# Reading a Helical Minibinder Against a DNA Methyltransferase, One Substitution at a Time

The target is a site-specific, adenine-specific DNA methyltransferase, an enzyme that adds methyl groups to adenine in DNA; the sequence shown may be one domain of it.

Target sequence: MGAGSVFLNTDFSRYILADINNDLISLYNIVKLRTEEYVAEARKLFTPENNHPDVYYQFRTEFNQSQDPFRRALLFLYLNRHGYNGLCRYNLRGEFNVPFWSL

The binder is a 90-residue minibinder.

Starting design: NEEEKEEFRRLLRRALLIAIRMRKFARKMIKIISKGIKDKSDYSIAREIKDMMRRIIRQFFEEMLKMAKSFGEKEIREEIKELMEEDEED

Predicted structure:
Amino acid sequence: MGAGSVFLNTDFSRYILADINNDLISLYNIVKLRTEEYVAEARKLFTPENNHPDVYYQFRTEFNQSQDPFRRALLFLYLNRHGYNGLCRYNLRGEFNVPFWSL
Amino acid sequence: NEEEKEEFRRLLRRALLIAIRMRKFARKMIKIISKGIKDKSDYSIAREIKDMMRRIIRQFFEEMLKMAKSFGEKEIREEIKELMEEDEED
Repeated sequence: MGAGSVFLNTDFSRYILADINNDLISLYNIVKLRTEEYVAEARKLFTPENNHPDVYYQFRTEFNQSQDPFRRALLFLYLNRHGYNGLCRYNLRGEFNVPFWSL
Repeated sequence: NEEEKEEFRRLLRRALLIAIRMRKFARKMIKIISKGIKDKSDYSIAREIKDMMRRIIRQFFEEMLKMAKSFGEKEIREEIKELMEEDEED
């Protein structure tokens, strides 16, 4: 079939409509239900030592492998802060795939 | 052809609804954290969330605008632009 099928396979439909939406809903629920804990733990991630490519890629790997919503919500904020150009992007397997941004 | 355009309109309007909901989520998260903060040093996390959500929502609208242009959907294109301008003012 024509353009409708091709459209549904675009990067937009694969990562904007599904993976980003799911991770944002999860972040919202964590912030709502575990507010003080989330803020306290998130502050620990934003240190000068953690603004480094080795830490970034270890955290990206952990994010993509973790099944703990609280840990994923913490790393989601970190990765979006330190990822290239502030992008929120996933591959076809639903893995966050943005490289480190040294600015 | 008209069927494909209507399917595209439905998908694009669903995406717009998601983007509007994301804006509401962002505002709610900032409000929740701001009311729970006991130490001004905790405001940095609220700011990080605010900045992140603005980038993600802008990315979302920019992709929708690109798709609306490629399908020649002038009415939806103008709606997206209006919503994008509202975010920049806030």

All structures and effects described here are computed from models; none has been measured in an experiment.

In the starting model, two binder helices lie against a mostly helical face of the target. Along helix 1, binder I18, M22, F25 and M29 meet a largely nonpolar strip running from target N21 to V31. Along helix 2, binder I45, I49, M52 and I56 cover target V39, F46, F76 and L77. Charged and polar contacts frame this core: binder D42 pairs with target R43, binder E48 with target R81, and binder Q59 hydrogen-bonds to the backbone of target C88.

Each step below tries substitutions on the template, meaning the best design so far. Pause at each question before reading on.

## A15S/M53Q

In helix 1, binder A15 only grazes target L17. In helix 2, binder M53 rests against target L24. Could A15S/M53Q boost the binder's avidity for the target?

Prediction: No, it likely reduces binding, and the template stays unchanged. S15 still grazes L17, but Q53 has no steady contact with the target. A plausible reason is that polar glutamine is a poor replacement for methionine beside a nonpolar leucine.

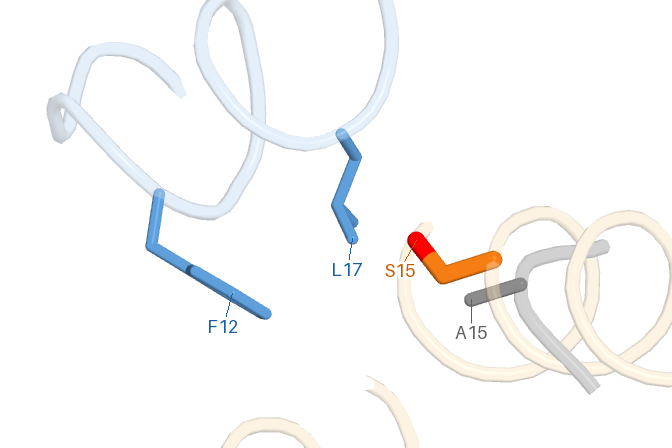
Close-up of A15S with target residues F12 and L17; the old side chain is gray, the new one orange and the target's residues blue. Each close-up shows one of several predicted models, with close polar atoms joined by dashes; the text goes by what most predictions agree on, which may be fewer bonds.

## L11M/I49V

Binder L11, in helix 1, touches target F7; binder I49, in helix 2, touches target L77. Does the L11M/I49V variant bind the target less or more avidly than the template?

Prediction: About equally avidly, so the template is kept. M11 now meets target S13 instead of F7, while V49 holds on to L77. Both substitutions swap one nonpolar side chain for another, which may be why little changes.

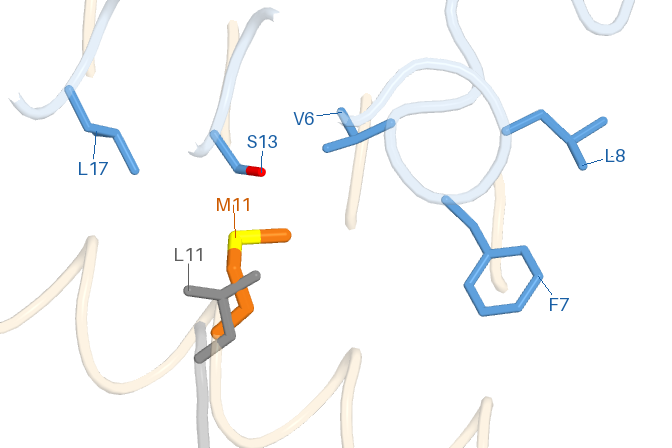
Close-up of L11M with target residues V6, F7, L8, S13 and L17.

## M22V/I32W

Both positions are in helix 1. Binder M22 touches target N21 and L24; binder I32 touches target K32 and T35. For binding to the target, is M22V/I32W an upgrade or a downgrade?

Prediction: A downgrade; the template stands. V22 keeps L24 but loses N21. W32 gains target Y28 and V31, keeps K32 and gives up T35. The smaller valine may simply reach less of the target, though the pair cannot show which substitution does the harm.

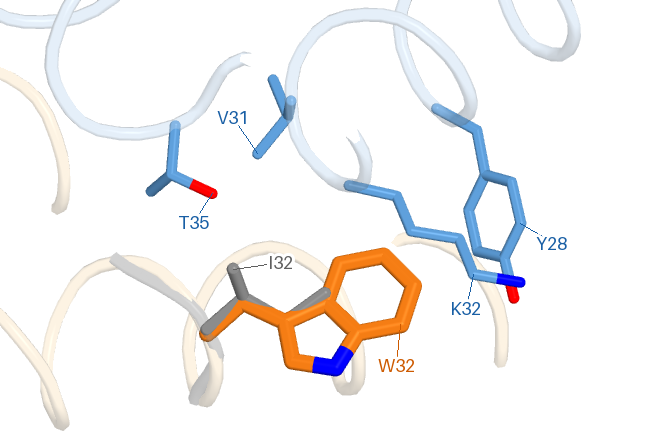
Close-up of I32W with target residues Y28, V31, K32 and T35.

## D42L/F60I

Near the start of helix 2, binder D42 touches target V39 and forms a salt bridge with target R43. Further along, binder F60 touches target L17. If D42L/F60I were adopted, would it be worth keeping for binding?

Prediction: Yes, binding improves with it, and both substitutions join the template. L42 gives up the salt bridge but touches target E36, V39, A40 and R43. I60 touches target F12, L17 and I20. The wider nonpolar contact probably outweighs the lost charge pair; credit belongs to the two together.

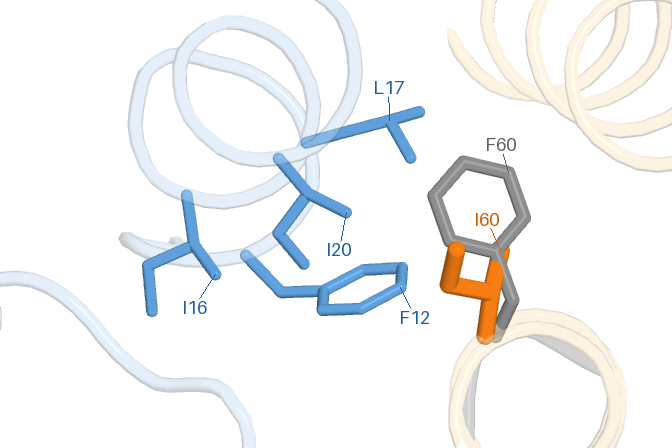
Close-up of F60I with target residues F12, I16, L17 and I20.

## R55N/F71L

In helix 2, binder R55 lightly brushes target N80, R81 and G86, while binder F71 has no steady contact. Could R55N/F71L boost the binder's avidity?

Prediction: No, binding likely stays level, and the template is unchanged. N55 brushes only G86, and L71 picks up target M1. The shorter asparagine reaches less, but R55's contacts were already light, so there was probably little to lose.

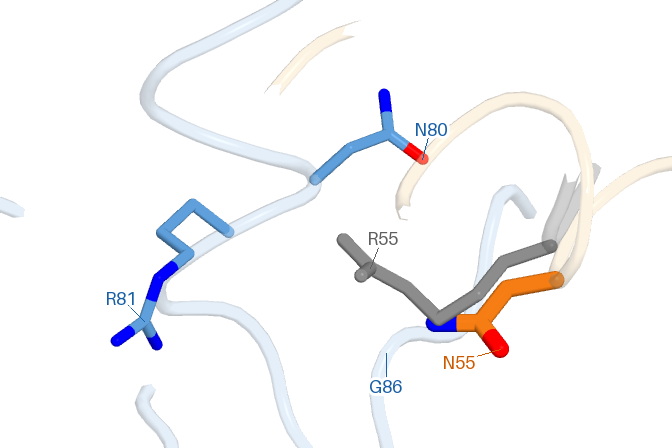
Close-up of R55N with target residues N80, R81 and G86.

## L11V/I37V

Binder L11 now touches target S13. Binder I37, in the loop between the helices, touches target E36 and V39. Is the L11V/I37V variant a less or a more avid binder than the template?

Prediction: Equally avid, or close to it; the template stays. V11 only skims S13, whereas V37 keeps both E36 and V39. Valine is smaller but still nonpolar, which plausibly preserves the loop's contact.

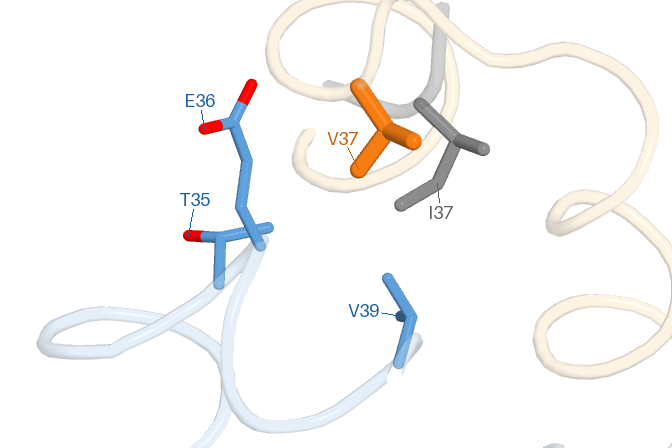
Close-up of I37V with target residues T35, E36 and V39.

## K28E/Q59G

Binder K28, in helix 1, lies against target Y28. In helix 2, the side chain of binder Q59 hydrogen-bonds to the backbone of target G86 and C88 and touches target L87. Is K28E/Q59G an upgrade or a downgrade for binding?

Prediction: Neither; a sideways move, and the template is retained. E28 still touches Y28 and adds a hydrogen bond to it, while G59 loses all steady contact. The new bond may offset part of that loss, but the pair leaves the balance unresolved.

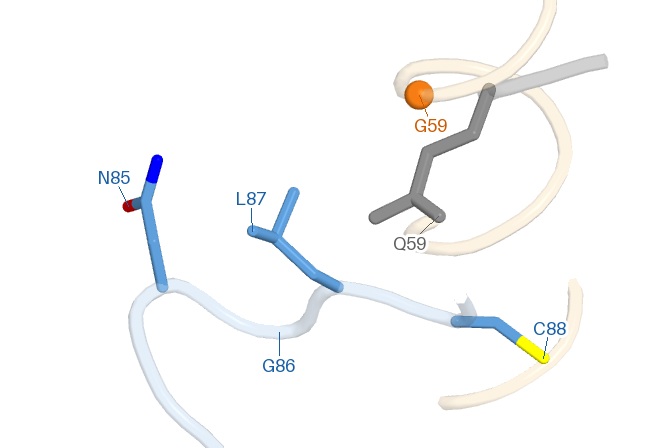
Close-up of Q59G with target residues N85, G86, L87 and C88.

## E7R/M67Q

Binder E7, early in helix 1, has no steady contact. Binder M67, in helix 2, touches target F12 and S13. If E7R/M67Q were adopted, would it be worth keeping?

Prediction: Not especially; binding barely changes, so the template carries on. R7 still touches nothing steadily. Q67 keeps F12 but loses S13. Position 67 seems to tolerate a polar side chain, perhaps because part of its contact survives.

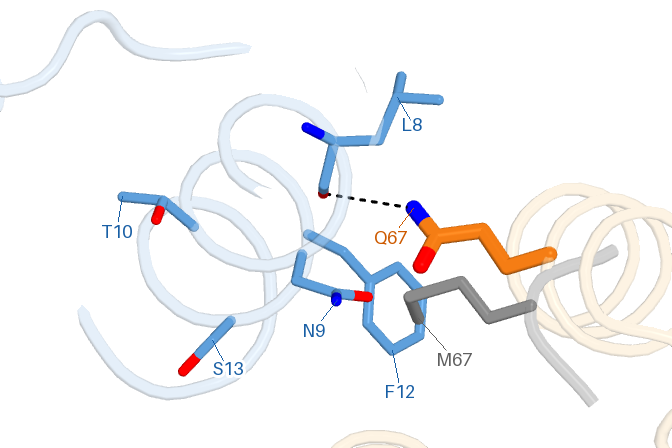
Close-up of M67Q with target residues L8, N9, T10, F12 and S13.

## L42Y/R55H

Both positions are in helix 2. Binder L42 touches target E36, V39, A40 and R43; binder R55 brushes target N80, R81 and G86. Could L42Y/R55H boost avidity for the target?

Prediction: No, it likely reduces binding by a large margin, and the template remains. H55 gains hydrogen bonds to the backbone of target N85 and G86, yet Y42 only brushes V39. The larger, partly polar tyrosine probably fits this spot less well than leucine, and H55's new bonds do not make up the difference.

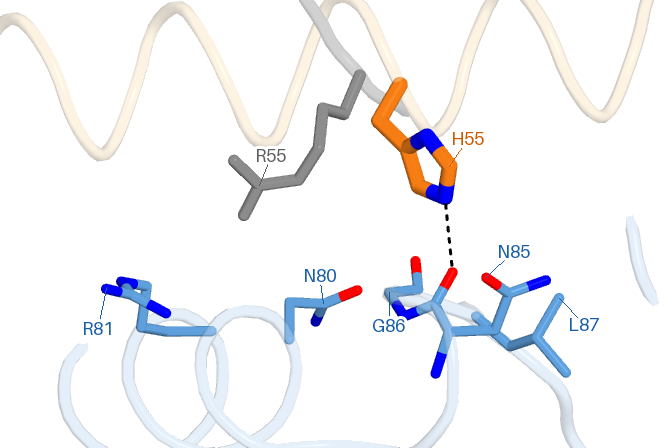
Close-up of R55H with target residues N80, R81, N85, G86 and L87.

## L11A/F71G

Binder L11 touches target S13; binder F71, late in helix 2, has no steady contact. Does L11A/F71G bind less or more avidly than the template?

Prediction: Far less avidly; the template is kept. The whole modelled pose shifts. A11 touches nothing steadily, and binder I18 loses target L17 and N21. Glycine makes a helix more flexible, which might contribute, but the contacts alone do not explain so large a drop.

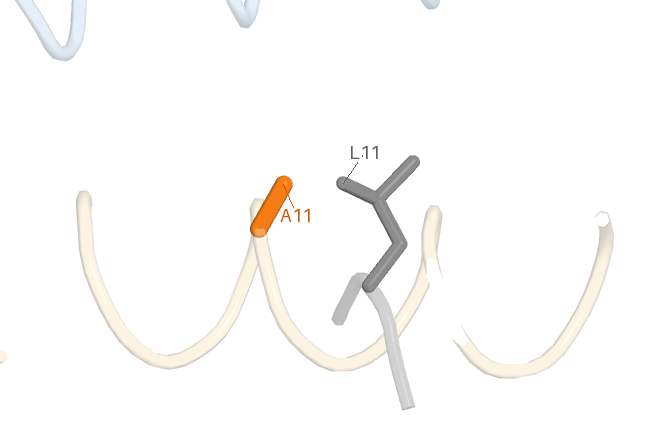
Close-up of L11A, with the old binder laid onto the new pose; no target residue is close enough to be drawn.

## K28G/M29I

These neighbors are in helix 1. Binder K28 touches target Y28; binder M29 touches target L27, Y28 and V31. Is K28G/M29I an upgrade or a downgrade?

Prediction: A downgrade, and the template stays as it was. I29 keeps all three contacts, while G28 merely brushes Y28. That points toward K28G, since glycine has no side chain to cover the tyrosine, but the two are not tested apart.

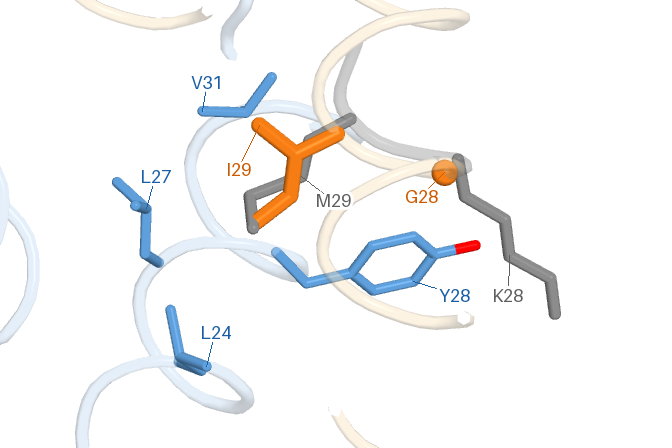
Close-up of M29I and K28G with target residues L24, L27, Y28 and V31.

## I37V/F71G

Binder I37 touches target E36 and V39 from the loop; binder F71 has no steady contact. If I37V/F71G were adopted, would it be worth keeping?

Prediction: No, binding declines sharply with it, so the template is untouched. The modelled pose shifts again, and V37 loses its contacts. Because I37V was tolerated beside L11V, suspicion falls on F71G, whose glycine may loosen the helix. This remains an inference, as F71 itself has no steady contact to lose.

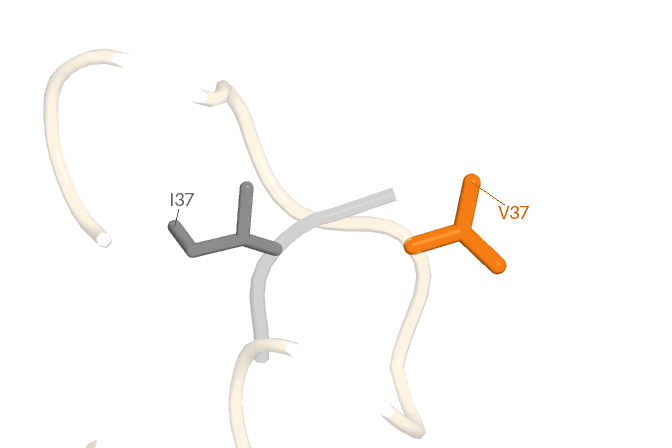
Close-up of I37V, with the old binder laid onto the new pose; no target residue is close enough to be drawn.

## F8Y/E63D

Binder F8, in helix 1, has no steady contact in the template. Binder E63, in helix 2, touches target F12. Could F8Y/E63D boost the binder's avidity?

Prediction: No, binding likely stays level; the template holds. Y8 only brushes target N9. D63 keeps F12 and adds a salt bridge with target R89, as opposite charges allow. Binder I60 loses F12, however, which may offset some of that gain.

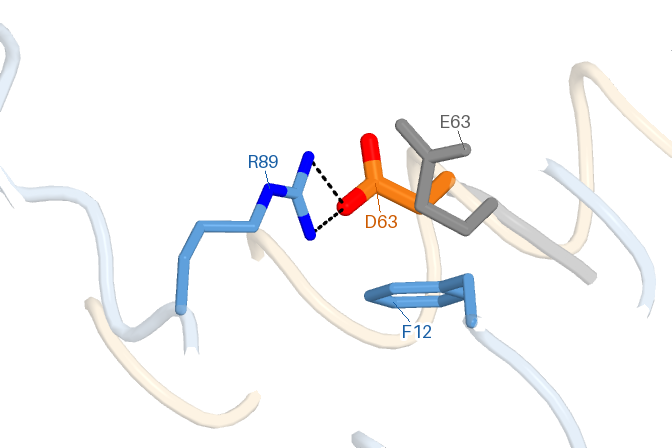
Close-up of E63D with target residues F12 and R89.

## E4L/A46L

Binder E4, near the start of helix 1, has no steady contact. Binder A46, in helix 2, brushes target V39. Does E4L/A46L bind less or more avidly than the template?

Prediction: Much less avidly, so the template persists. The modelled pose shifts, and binder I18 and M22 lose contacts with target L17. L4 brushes target T10, and L46 touches V39 no better than alanine did. The contacts do not reveal which substitution is responsible.

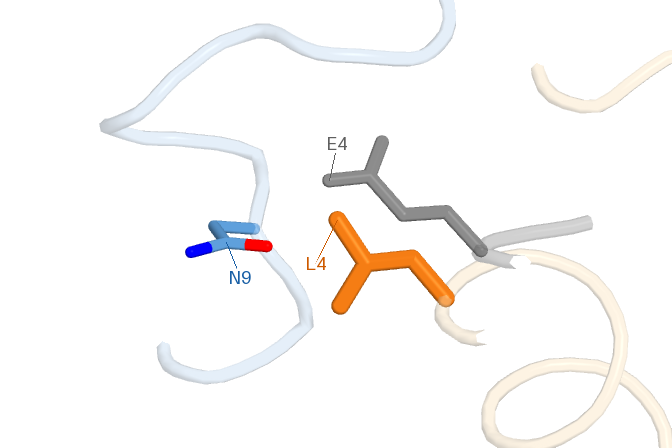
Close-up of E4L, with the old binder laid onto the new pose and target residue N9 drawn.

## E7R/I18L

Binder E7 has no steady contact; binder I18, in helix 1, touches target L17 and N21. Is E7R/I18L an upgrade or a downgrade?

Prediction: Neither; it lands about level, and the template continues. R7 remains out of contact, while L18 keeps both L17 and N21. Leucine and isoleucine are similar in size and both nonpolar, which fits the small effect.

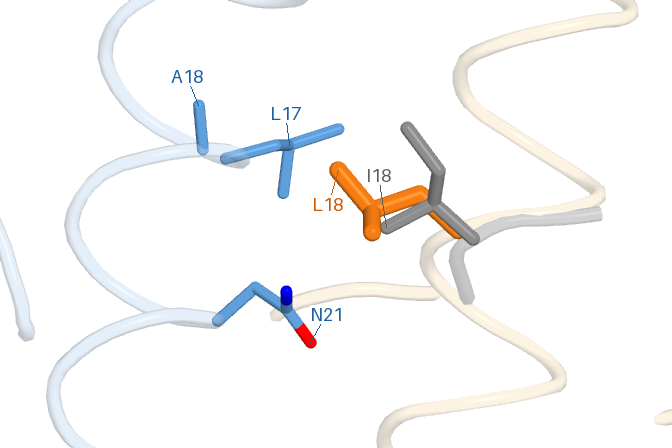
Close-up of I18L with target residues L17, A18 and N21.

## F25L/S41E

Binder F25, in helix 1, touches target I25 and Y28. Binder S41, at the start of helix 2, hydrogen-bonds to target R43 through both its backbone and its side chain. Would F25L/S41E be worth keeping?

Prediction: Not especially; binding barely changes, and the template is retained. L25 keeps both contacts, and E41 replaces the hydrogen bonds with a salt bridge to R43. One favorable polar interaction seems to stand in for another.

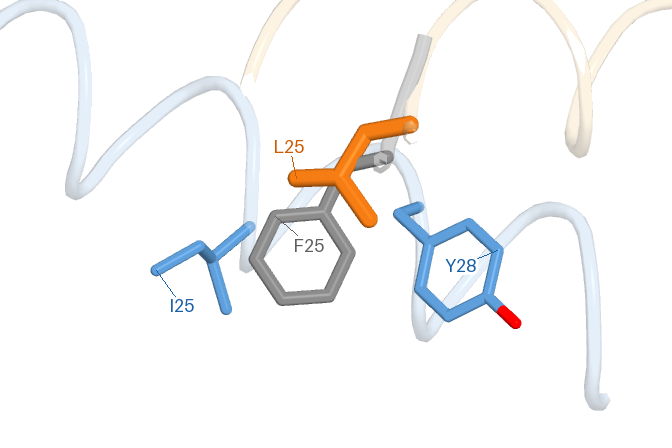
Close-up of F25L with target residues I25 and Y28.

## M29V/G36R

Binder M29 touches target L27, Y28 and V31. Binder G36, at the end of helix 1, brushes target E36. Could M29V/G36R boost avidity for the target?

Prediction: Yes, it likely boosts binding, and both substitutions enter the template. V29 keeps Y28 and V31 but loses L27. R36 touches target T35, and its side chain hydrogen-bonds to T35 and to the backbone of target K32. Those bonds, impossible for a glycine side chain, are the likelier source of the gain, though the pair is untested apart.

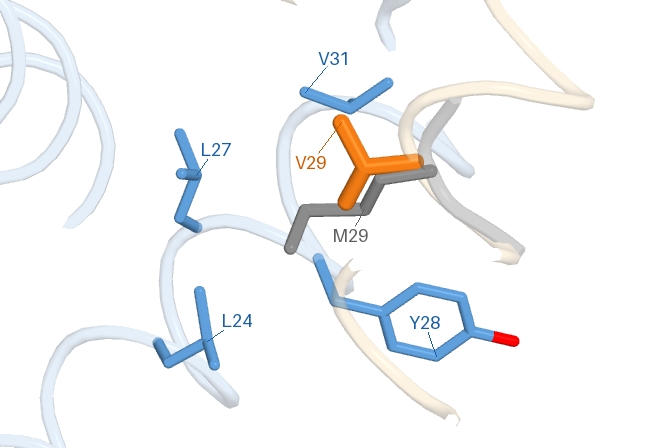
Close-up of M29V with target residues L24, L27, Y28 and V31.

## F25L/R27K

Binder F25 touches target I25 and Y28; binder R27, also in helix 1, has no steady contact. Is the F25L/R27K variant less or more avid than the template?

Prediction: More avid, and both substitutions are carried forward. L25 keeps I25 and Y28 and adds target L24; K27 still touches nothing steadily. The added nonpolar contact may help, but F25L beside S41E left binding level, so the gain cannot be pinned on it alone.

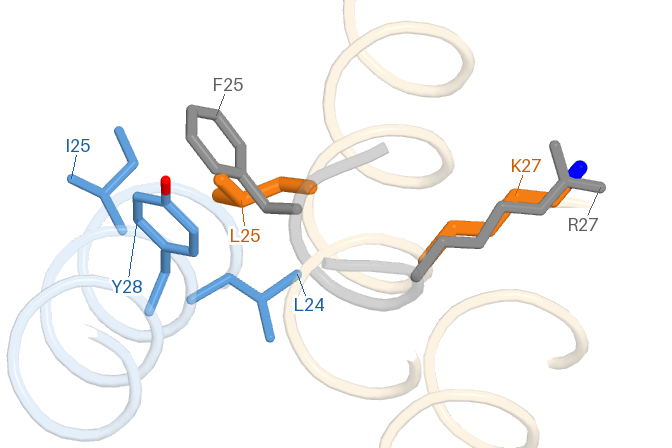
Close-up of F25L and R27K with target residues L24, I25 and Y28.

## The final design

The best design combines D42L, F60I, M29V, G36R, F25L and R27K. It is predicted to bind far better than the start, with a confidently modelled interface.

Final design: NEEEKEEFRRLLRRALLIAIRMRKLAKKVIKIISKRIKDKSLYSIAREIKDMMRRIIRQIFEEMLKMAKSFGEKEIREEIKELMEEDEED

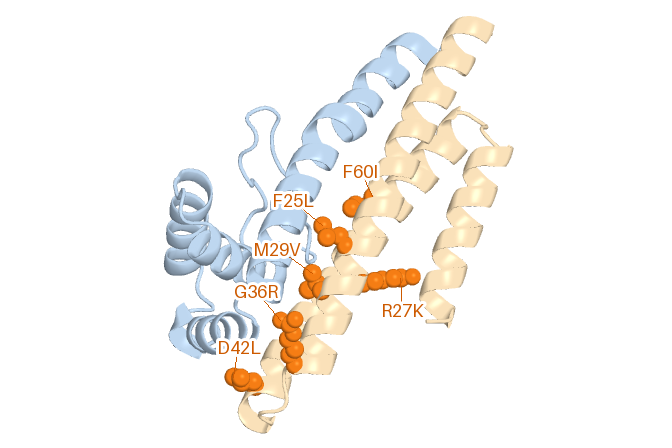
The whole final complex, with the target pale blue, the binder pale orange and the side chains that differ from the start shown as orange spheres.

## What this target wants from a binder

The predictions favor a continuous nonpolar core. From helix 1, binder positions 18, 22, 25, 29 and 32 should offer nonpolar side chains to the target strip from L17 to V31. From helix 2, positions 45, 49, 52, 53, 56 and 60 should do the same for target L17, L24, F46, F76 and L77. Similar nonpolar swaps at 18 and 49 appear tolerable, while M53Q belongs to a weaker pair.

Position 42 favors leucine over aspartate or tyrosine in the combinations tried. Around the core, polar groups have clear partners: serine or glutamate at 41 for target R43, glutamate at 48 for target R81, and arginine at 36 for target T35 and the backbone of K32. Glutamine at 59 can reach the backbone of target C88, but its loss beside K28E left binding level.

Be wary of glycine at 28 and especially at 71, where both variants carrying it are predicted to fall far behind. Avoid E4L with A46L as a pair. A new hydrogen bond or salt bridge is not enough by itself: H55 and D63 both gain one, and neither variant is predicted to improve.